Q: How does a small protein hold a surface where strands, helices and loops mix charged, polar and greasy groups? That is the problem at this site on UbiE, a ubiquinone/menaquinone biosynthesis C-methylase from Clostridium.

Target: MNFYEKLSTVYDTVFSYNENTHKLLRETLNLSRGERFLDVACGTGTYSLALNKDGFSGCGVDLDNKMIEIAKTKSNELNNLGFNTMDMREINLQFHNTFNLIYCIGNSLVHLSNALEIEKAINDFYSILQENGYILIQIINYDRILKNNIKNLPTIQKDNVDFVRNYDYKKDENKIYFNTELRIQGDTNVYKGSTPLIPLKSKDLINIIKKCGFKDIEVFGDFKKSVFNIDSYGLIIRACK

Starting 78-residue minibinder: MKRFRIKKVESSNEKGGKIELWGFDKKEKTFKIFFFDENNRSTGVTISAEEAEERKEAAKKVAKELGFSLTIEFEEVK

Predicted starting complex, target first:
């Protein structure tokens, strides 16, 4: 069993529900208009399920079929909520002018291979959004990571799970290797992963979003809508079509 | 070999409902079609179809059975 397969079994423990994340997503939608969401790289569907319980209709997509299986199980195939195993690079092929909010959180966008794939993904979000619809994107603030040569994120220690998170910056490749260790109480194995990420800086992401045609761009340092600065842990961007 | 994106989806029924296509599940080879009434209440139908043209024809058939007209246009991408 590889790292990602094992992570899927404890995903909700490691990446638990956050009320501020849910609140920001919910306030961006209008329930009285029956507005719809697309949860890109939805994982096990935590926020898709939360928004559906609020009364919104929408879809979650993730490349990892194991994550989607868990999301479908948690939802029990609720009405007005769908989950699909899908590559985010292909969403333009599968959707058309459907959504009022497209969100991609959990630092997922920087898993793409290069800045051109990121730009294409954001272009695809624009094309499948309805007029006056929103995107909401969250990545880690790599301005901070690179400025301070940060080599690890805080270890997540919850219940019986330890999740170690390290960064290895390869300047020649312009990649940060996200090196992980997952330890579960009662399991003698250490599950290790290594994933190349794009250390996308705030200015570059904002410029891509502008280039794709989005307006009214808001930039936050966290899901409480704190002012973004170099010391912020996150980079959250909300923008209008 | 050819890849297609959805260029247009237009739907109607007597009461002002609409149809939405909520994507293709790559693993299950299925896609969901949602039928919305005039009050935004919906019913979903899951269809097994892998190829874009097959999905289009299956969607049109289900739409007709539920009293909707449905026009879908595809555009080839390279």
């Amino acid at each position: 069993m590889n790292f990602y397969e094992k992570l899927s079994t404890v995903y909700d423990t490691v990446f638990s529900y956050n009320e501020n994340t849910h609140k920001l997503l919910r306030e961006t939608l209008n329930l009285s208009r029956g507005e719809r969401f697309l949860d890109v790289a939805c994982g096990t569907g935590t926020y898709s399920l939360a928004l559906n319980k609020d009364g919104f209709s929408g879809c979650g997509v993730d490349l990892d079929n194991k994550m989607i299986e868990i999301a479908k199980t948690k939802s029990n195939e609720l009405n007005n909520l769908g989950f699909n195993t899908m590559d985010m690079r292909e969403i333009n092929l599968q959707f058309h002018n459907t959504f009022n909010l497209i969100y991609c959180i959990g630092n997922s966008l920087v898993h793409l291979s290069n800045a051109l794939e990121i730009e294409k993904a954001i272009n695809d979000f624009y094309s499948i959004l309805q007029e006056n619809g929103y995107i909401l994107i969250q990545i880690i603030n790599y301005d901070r990571i690179l400025k301070n040569n940060i080599k690890n994120l805080p270890t997540i220690q919850k219940d019986n799970v330890d999740f170690v998170r390290n960064y290895d910056y390869k300047k020649d490749e312009n990649k940060i290797y996200f090196n992980t260790e997952l330890r579960i109480q009662g399991d003698t194995n250490v599950y290790k992963g290594s994933t190349p990420l794009i250390p996308l800086k705030s200015k570059d992401l904002i410029n891509i979003i502008k280039k794709c045609g989005f307006k009214d761009i808001e930039v936050f340092g966290d899901f409480k809508k704190s002012v973004f600065n170099i010391d912020s842990y996150g980079l959250i961007i909300r923008a209008c079509k | 070999m050819k890849r297609f994106r959805i260029k247009k989806v237009e739907s109607s029924n007597e009461k002002g409902g609409k149809i939405e296509l909520w994507g293709f599940d790559k693993k299950e080879k299925t896609f969901k079609i949602f039928f919305f009434d005039e009050n935004n209440r919906s019913t979903g139908v899951t269809i097994s179809a892998e190829e874009a043209e097959e999905r289009k024809e299956a969607a049109k058939k289900v739409a007709k059975e539920l009293g909707f007209s449905l026009t879908i246009e595809f555009e080839e991408v390279k």

A: Polar groups that give up water need new partners, and nonpolar ones need a close fit. Every structure and effect here is predicted, with no binding measurements behind it. Each trial mutates the best binder so far, the parent.

Q: Characterise the binding outcome of Asp25Glu+Lys26Tyr.

A: Predicted binding is greatly impaired. In the parent, Asp25 on the second strand forms a salt bridge with target Lys72, and both it and Lys26 hydrogen-bond to the target's Thr85 backbone. The variant cannot be placed reliably. A longer acid may misalign these bonds, but either mutation could be responsible.

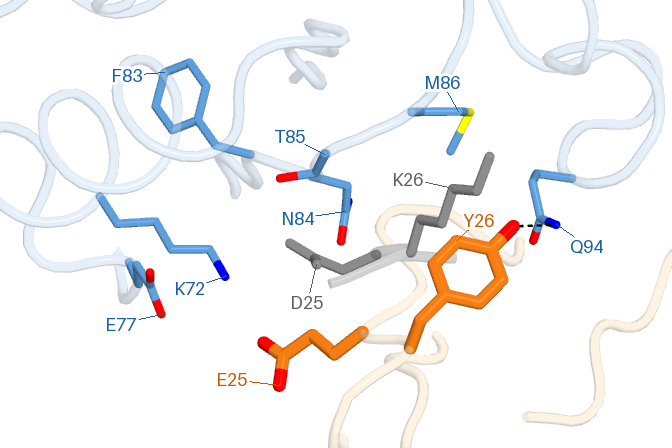
Asp25Glu+Lys26Tyr near target Lys72 and Thr85, with old side chains gray, new ones orange and target residues blue. Only one of the repeated predictions is pictured each time, with dashes for its possible hydrogen bonds; the text follows the consensus of the predictions, so the two can differ.

Q: Could Gly23Phe cost the binder some grip?

A: Yes, the modelled grip loosens sharply, leaving no dependable binding position. Gly23, in the second strand, grazes target Asn84, Met86, Gln94 and Phe95. There is probably no room for a ring.

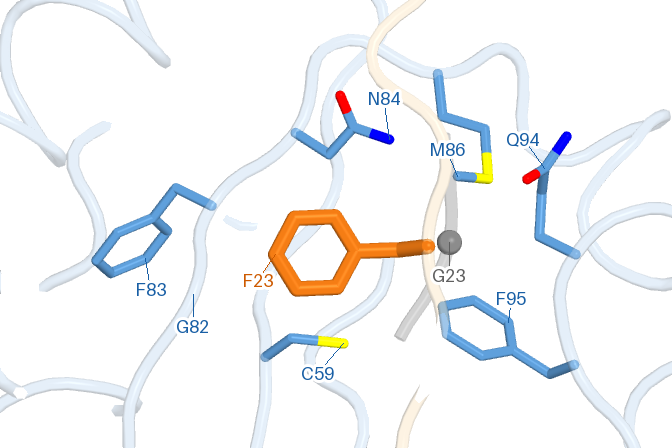
Gly23Phe near target Asn84, Met86, Gln94 and Phe95.

Q: Does Ile6Leu+Phe36Leu give the target a stronger partner than the parent?

A: No, a much weaker one is predicted, with uncertain placement. First-strand Ile6 lies against target His96 and bonds to it through the backbone, while third-strand Phe36 rests on target Arg36. The leucines remove both strand-favoring branching and a flat aromatic face, so the cause is unresolved.

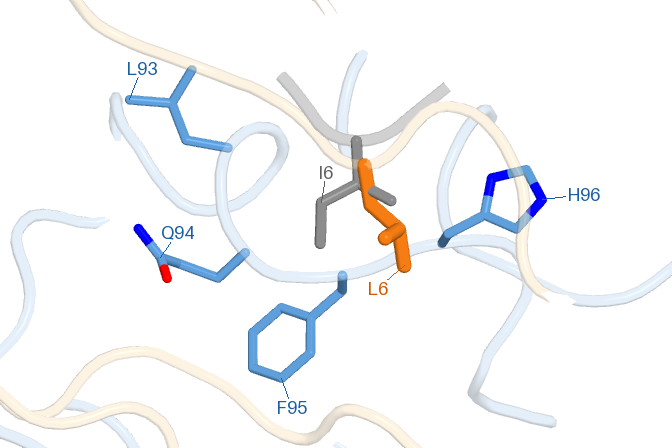
Ile6Leu near target Phe95 and His96.

Q: Tell me what Ile6Thr does to affinity.

A: It lowers predicted affinity, and the model finds no convincing complex. Threonine keeps isoleucine's branching but is smaller and polar, suggesting that nonpolar bulk matters beside target His96.

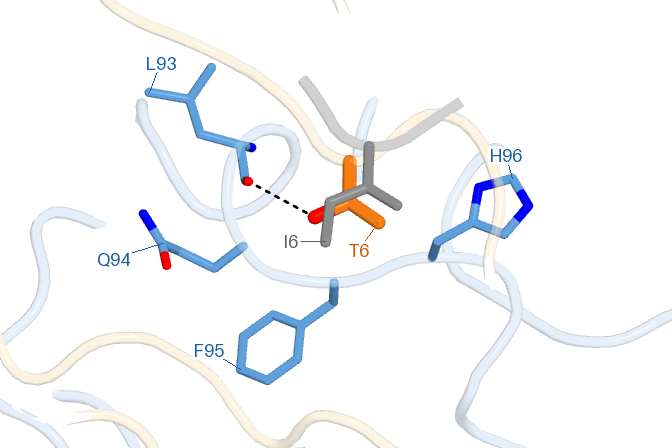
Ile6Thr near target Phe95 and His96.

Q: What is the binding outcome of Lys18Ser?

A: Computed binding is impaired. Second-strand Lys18 sits near the like-charged target Arg36, whereas serine makes no lasting contact. Relieving repulsion might seem helpful, but binder Asn40 and Ser42 also lose hydrogen bonds to the target's Arg33 backbone and Asn80, respectively. The local contacts don't explain why.

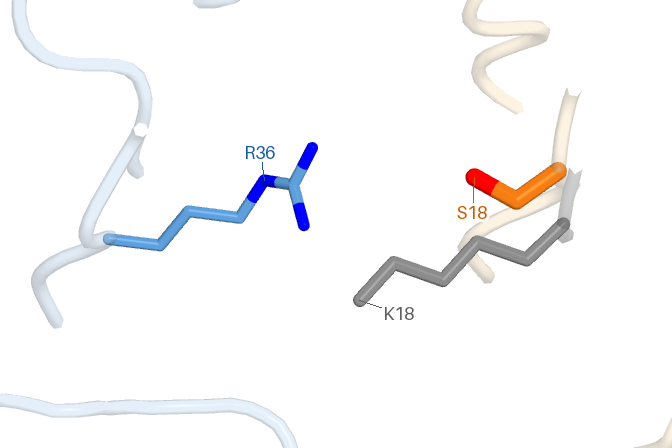
Lys18Ser near target Arg36.

Q: Could Lys27Val loosen the grip?

A: No, the predicted grip tightens greatly, and this becomes the parent. Valine touches target Asn65 and Thr85 from the same loop position as lysine. Binder Lys26 now also leans on Thr85, though Asn40 loses its bond to target Arg33. A compact, branched side chain may steady the loop.

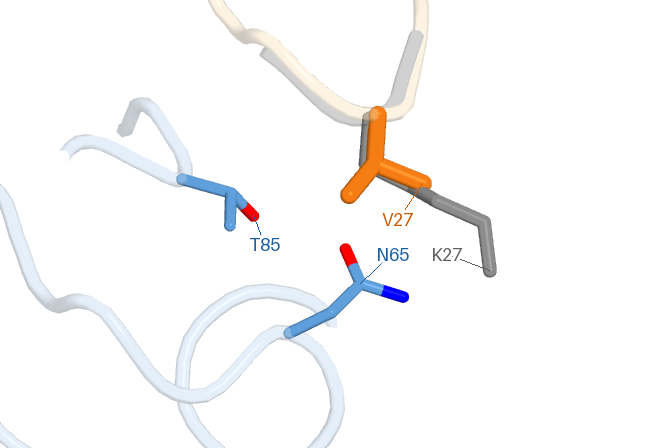
Lys27Val near target Asn65 and Thr85.

Q: Does Trp22Ser+Arg55Tyr make a stronger partner?

A: No, a far weaker one in the prediction, with no trustworthy arrangement. Second-strand Trp22 covers target Arg36, Ser57 and Gly58, and Arg55 in the binder's helix hydrogen-bonds to target Gln94. Losing the broad ring is plausibly costly, but this pair cannot separate the effects.

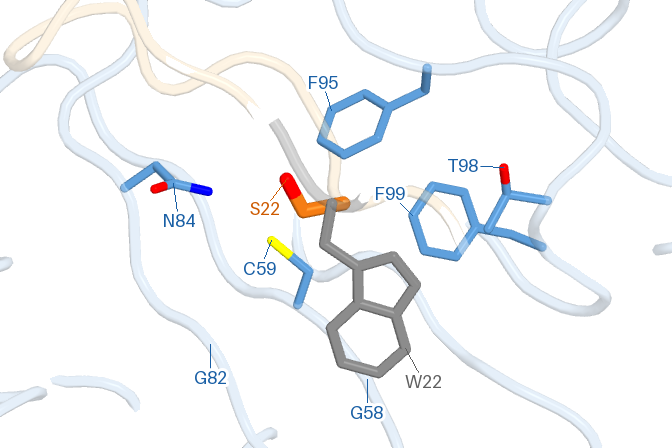
Trp22Ser, laid onto the parent's pose, near target Gly58, Cys59 and Asn84.

Q: What does Val27Leu do to affinity?

A: It lowers predicted affinity steeply, and the binder's position becomes uncertain. Valine outranks both lysine and leucine beside target Asn65 and Thr85, so shortness and branching near the backbone seem to matter more than greasiness alone.

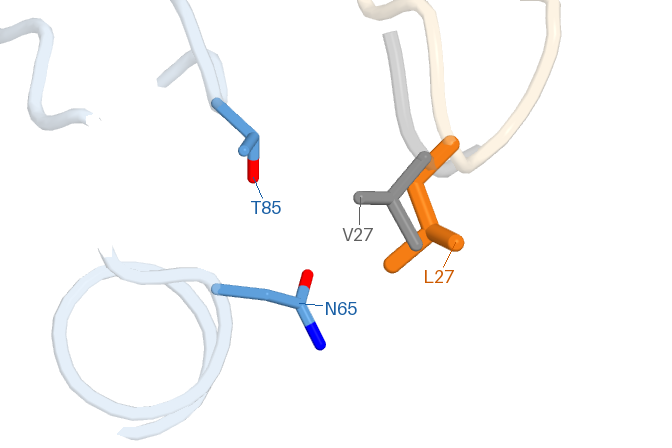
Val27Leu near target Asn65 and Thr85.

Q: Characterise the outcome of Arg3Leu+Ile6His.

A: Modelled binding is severely impaired, without a credible complex. Binder Arg3, in a loop, only brushes target Leu93, while Ile6 nestles against target Phe95 and His96. A polar ring may suit that spot poorly, although Arg3Leu could contribute.

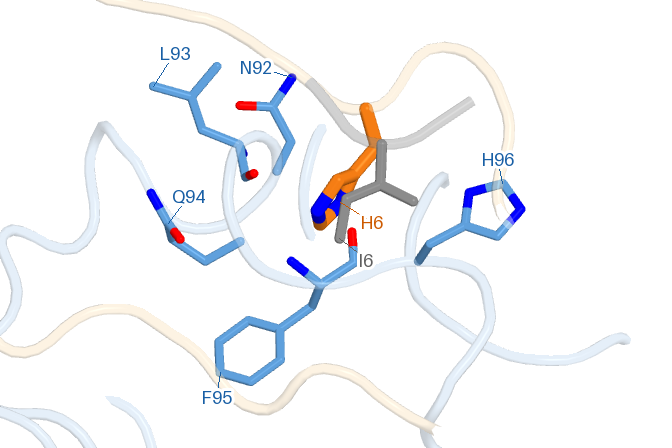
Ile6His near target Phe95 and His96.

Q: Could Glu20Met+Lys26Val cost some grip?

A: Yes, the computed grip loosens greatly. Val26 preserves the backbone bond and contact with target Thr85. Second-strand Met20 touches target Arg36 and Thr98 but cannot keep glutamate's salt bridge to Arg36. That loss is a plausible, unisolated cause. New contacts, from binder Arg3 to target Glu90 and binder Trp22 to target Cys59 and Phe99, do not compensate.

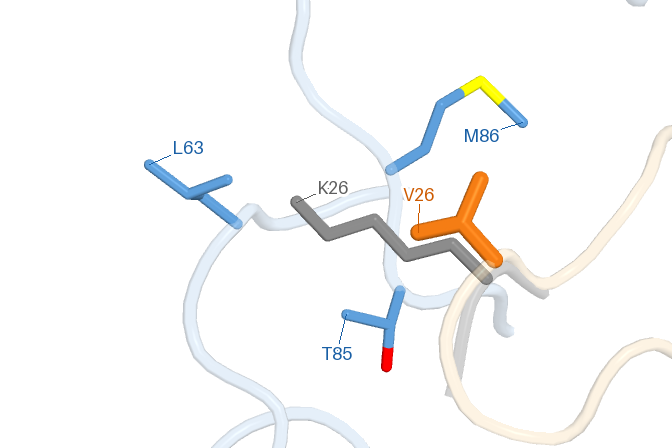
Lys26Val near target Leu63, Thr85 and Met86.

Q: Is Lys32Leu+Phe34Trp a stronger partner than the parent?

A: No, it is predicted to be much weaker. On the third strand, Lys32 pairs with target Glu77 and lies against Gly82, which leucine merely skims. Trp34 meets target Asn80 as phenylalanine does. Binder Glu20 and Trp22 also lose touch with target Thr98 and Arg36, respectively. The missing charge is one suspect.

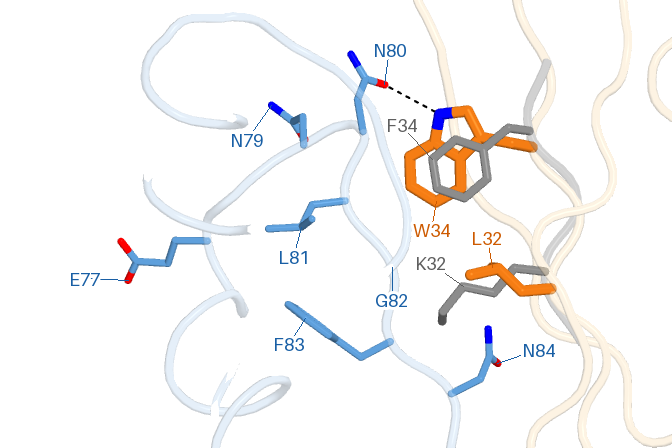
Lys32Leu+Phe34Trp near target Glu77, Asn80 and Gly82.

Q: Tell me what Lys32Ile alone does to affinity.

A: It lowers computed affinity sharply. The salt bridge to target Glu77 disappears, and isoleucine only grazes Gly82, Phe83 and Asn84. Binder Phe24 trades its backbone bond to target Gln94 for looser contact, and binder Glu20 leaves target Thr98. Position 32 appears to need lysine's reach and charged tip.

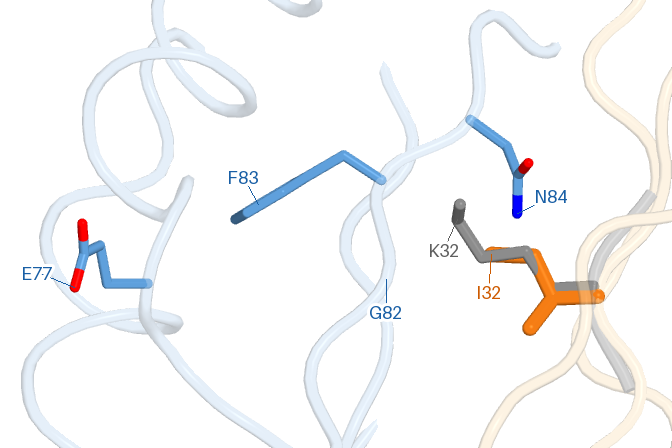
Lys32Ile near target Glu77, Gly82 and Asn84.

Q: How does binding fare with Lys18Pro+Lys32Val?

A: Predicted binding is greatly impaired, and no reliable placement emerges. Valine cannot pair with target Glu77, and proline removes a backbone hydrogen-bond donor from the second strand near target Arg36. Either could hurt.

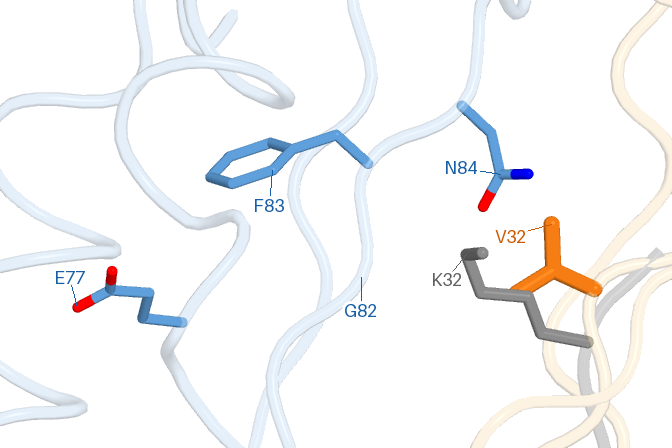
Lys32Val near target Glu77, Gly82 and Asn84.

Q: Could Glu20Arg weaken the grip?

A: Yes, the modelled grip loosens drastically, with no settled complex. Glutamate's salt bridge partner, target Arg36, would now face another positive charge. Together with the methionine variant, this suggests an acid belongs here.

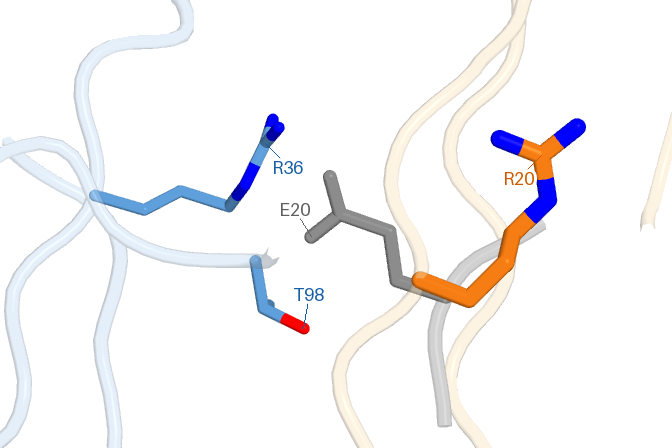
Glu20Arg near target Arg36 and Thr98.

Q: Does Trp22Asn give the target a stronger partner?

A: No, a far weaker one is expected. Asparagine keeps the backbone bond to target Asn84 and touches Cys59, but gives up tryptophan's contacts with Arg36, Ser57 and Gly58. Binder Glu20 also slips from target Thr98. The ring's broad coverage seems important.

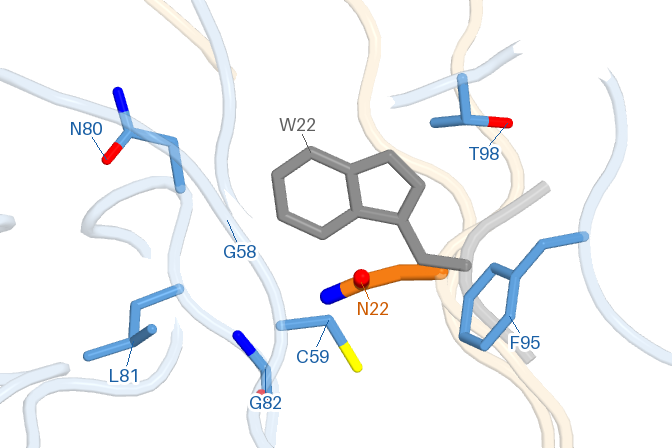
Trp22Asn near target Gly58 and Cys59.

Q: What does Phe24Thr+Asp25Gln do to affinity?

A: It lowers predicted affinity greatly, leaving the placement in doubt. In the parent's second strand, Phe24 bonds through its backbone to target Gln94, and Asp25 engages target Lys72, Asn84 and Thr85. Neutral glutamine cannot form the salt bridge, though losing the ring may matter too.

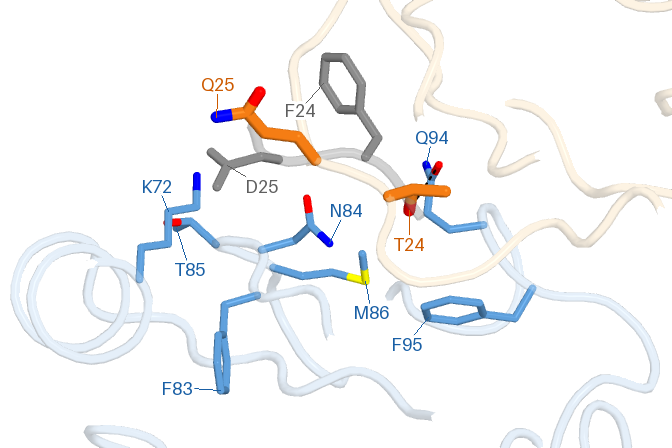
Phe24Thr+Asp25Gln near target Lys72, Thr85 and Gln94.

Q: Characterise the binding outcome of Arg55Lys.

A: Computed binding is improved, making this the parent. Lysine keeps the helix's hydrogen bond to target Gln94, while binder Phe24 now rests against Gln94 instead of bonding to it. Binder Lys32 gains a hydrogen bond to target Asn84 but nears the like-charged Lys72. These mixed shifts offer no clear explanation.

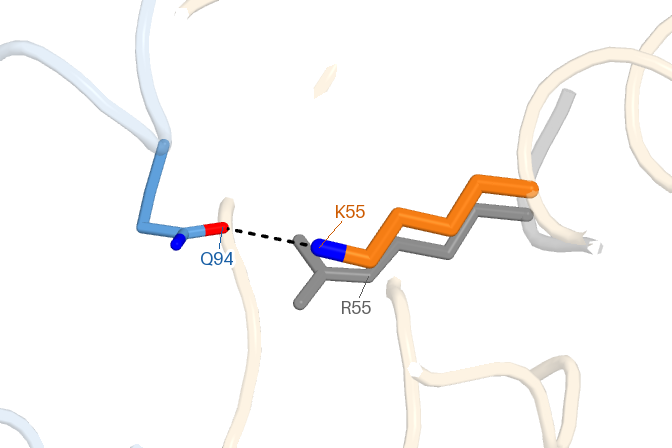
Arg55Lys near target Gln94.

Q: Could Leu21Ile+Phe34Ser cost the binder some grip?

A: No, the predicted grip tightens, and both mutations are kept. Second-strand Ile21, like leucine, only skims target Gln94, Phe95 and Thr98, while Ser34 gives up the contact with target Asn80. Binder Trp22 gains contact with target Cys59, and Asp25 adds a backbone bond to target Asn84. The strand may seat better, but neither mutation can be credited alone.

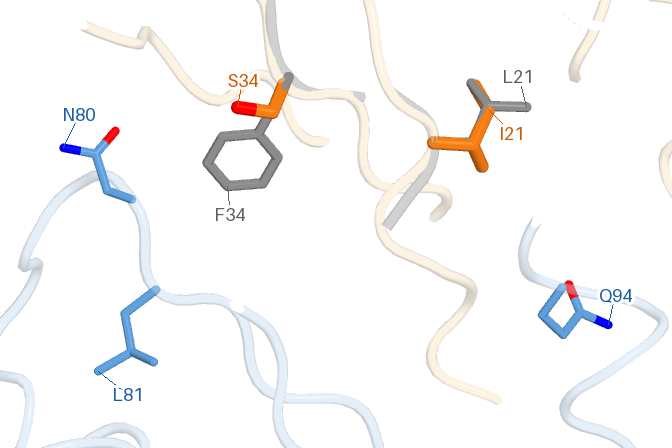
Leu21Ile+Phe34Ser near target Asn80, Leu81 and Gln94.

Q: Which design is best overall?

A: The one carrying Leu21Ile+Lys27Val+Phe34Ser+Arg55Lys, which has a confidently modelled interface and is predicted to bind far better than the start.

Final binder: MKRFRIKKVESSNEKGGKIEIWGFDKVEKTFKISFFDENNRSTGVTISAEEAEEKKEAAKKVAKELGFSLTIEFEEVK

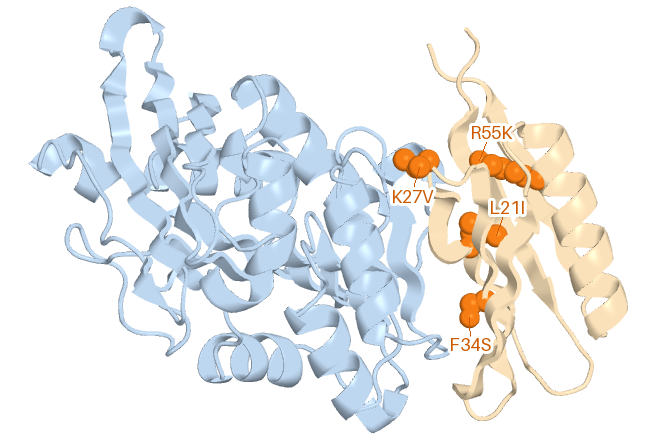
The final complex, with the target pale blue, the binder pale orange and side chains that differ from the start as orange spheres.

Q: What does this target want from a binder?

A: The predictions favor a closely fitted second strand and loop: acidic Glu20 against target Arg36, broad Trp22 over target Ser57 to Cys59, tiny Gly23, and compact Val27 beside target Asn65 and Thr85. Asp25, changed only in paired mutations, links target Lys72, Asn84 and Thr85. Flanking these, they favor Ile6 against target Phe95 and His96, Lys55 at target Gln94, and Lys32, which in the final design bonds to target Phe83 and Asn84 rather than Glu77. Position 34 needs no ring, at least alongside Ile21.

They disfavor a positive charge at binder position 20, small polar residues at 6 or 22, a ring at 23, longer side chains at 27 and nonpolar ones at 32. Even replacing Lys18 with serine, which removes an apparent repulsion, is predicted to cost binding.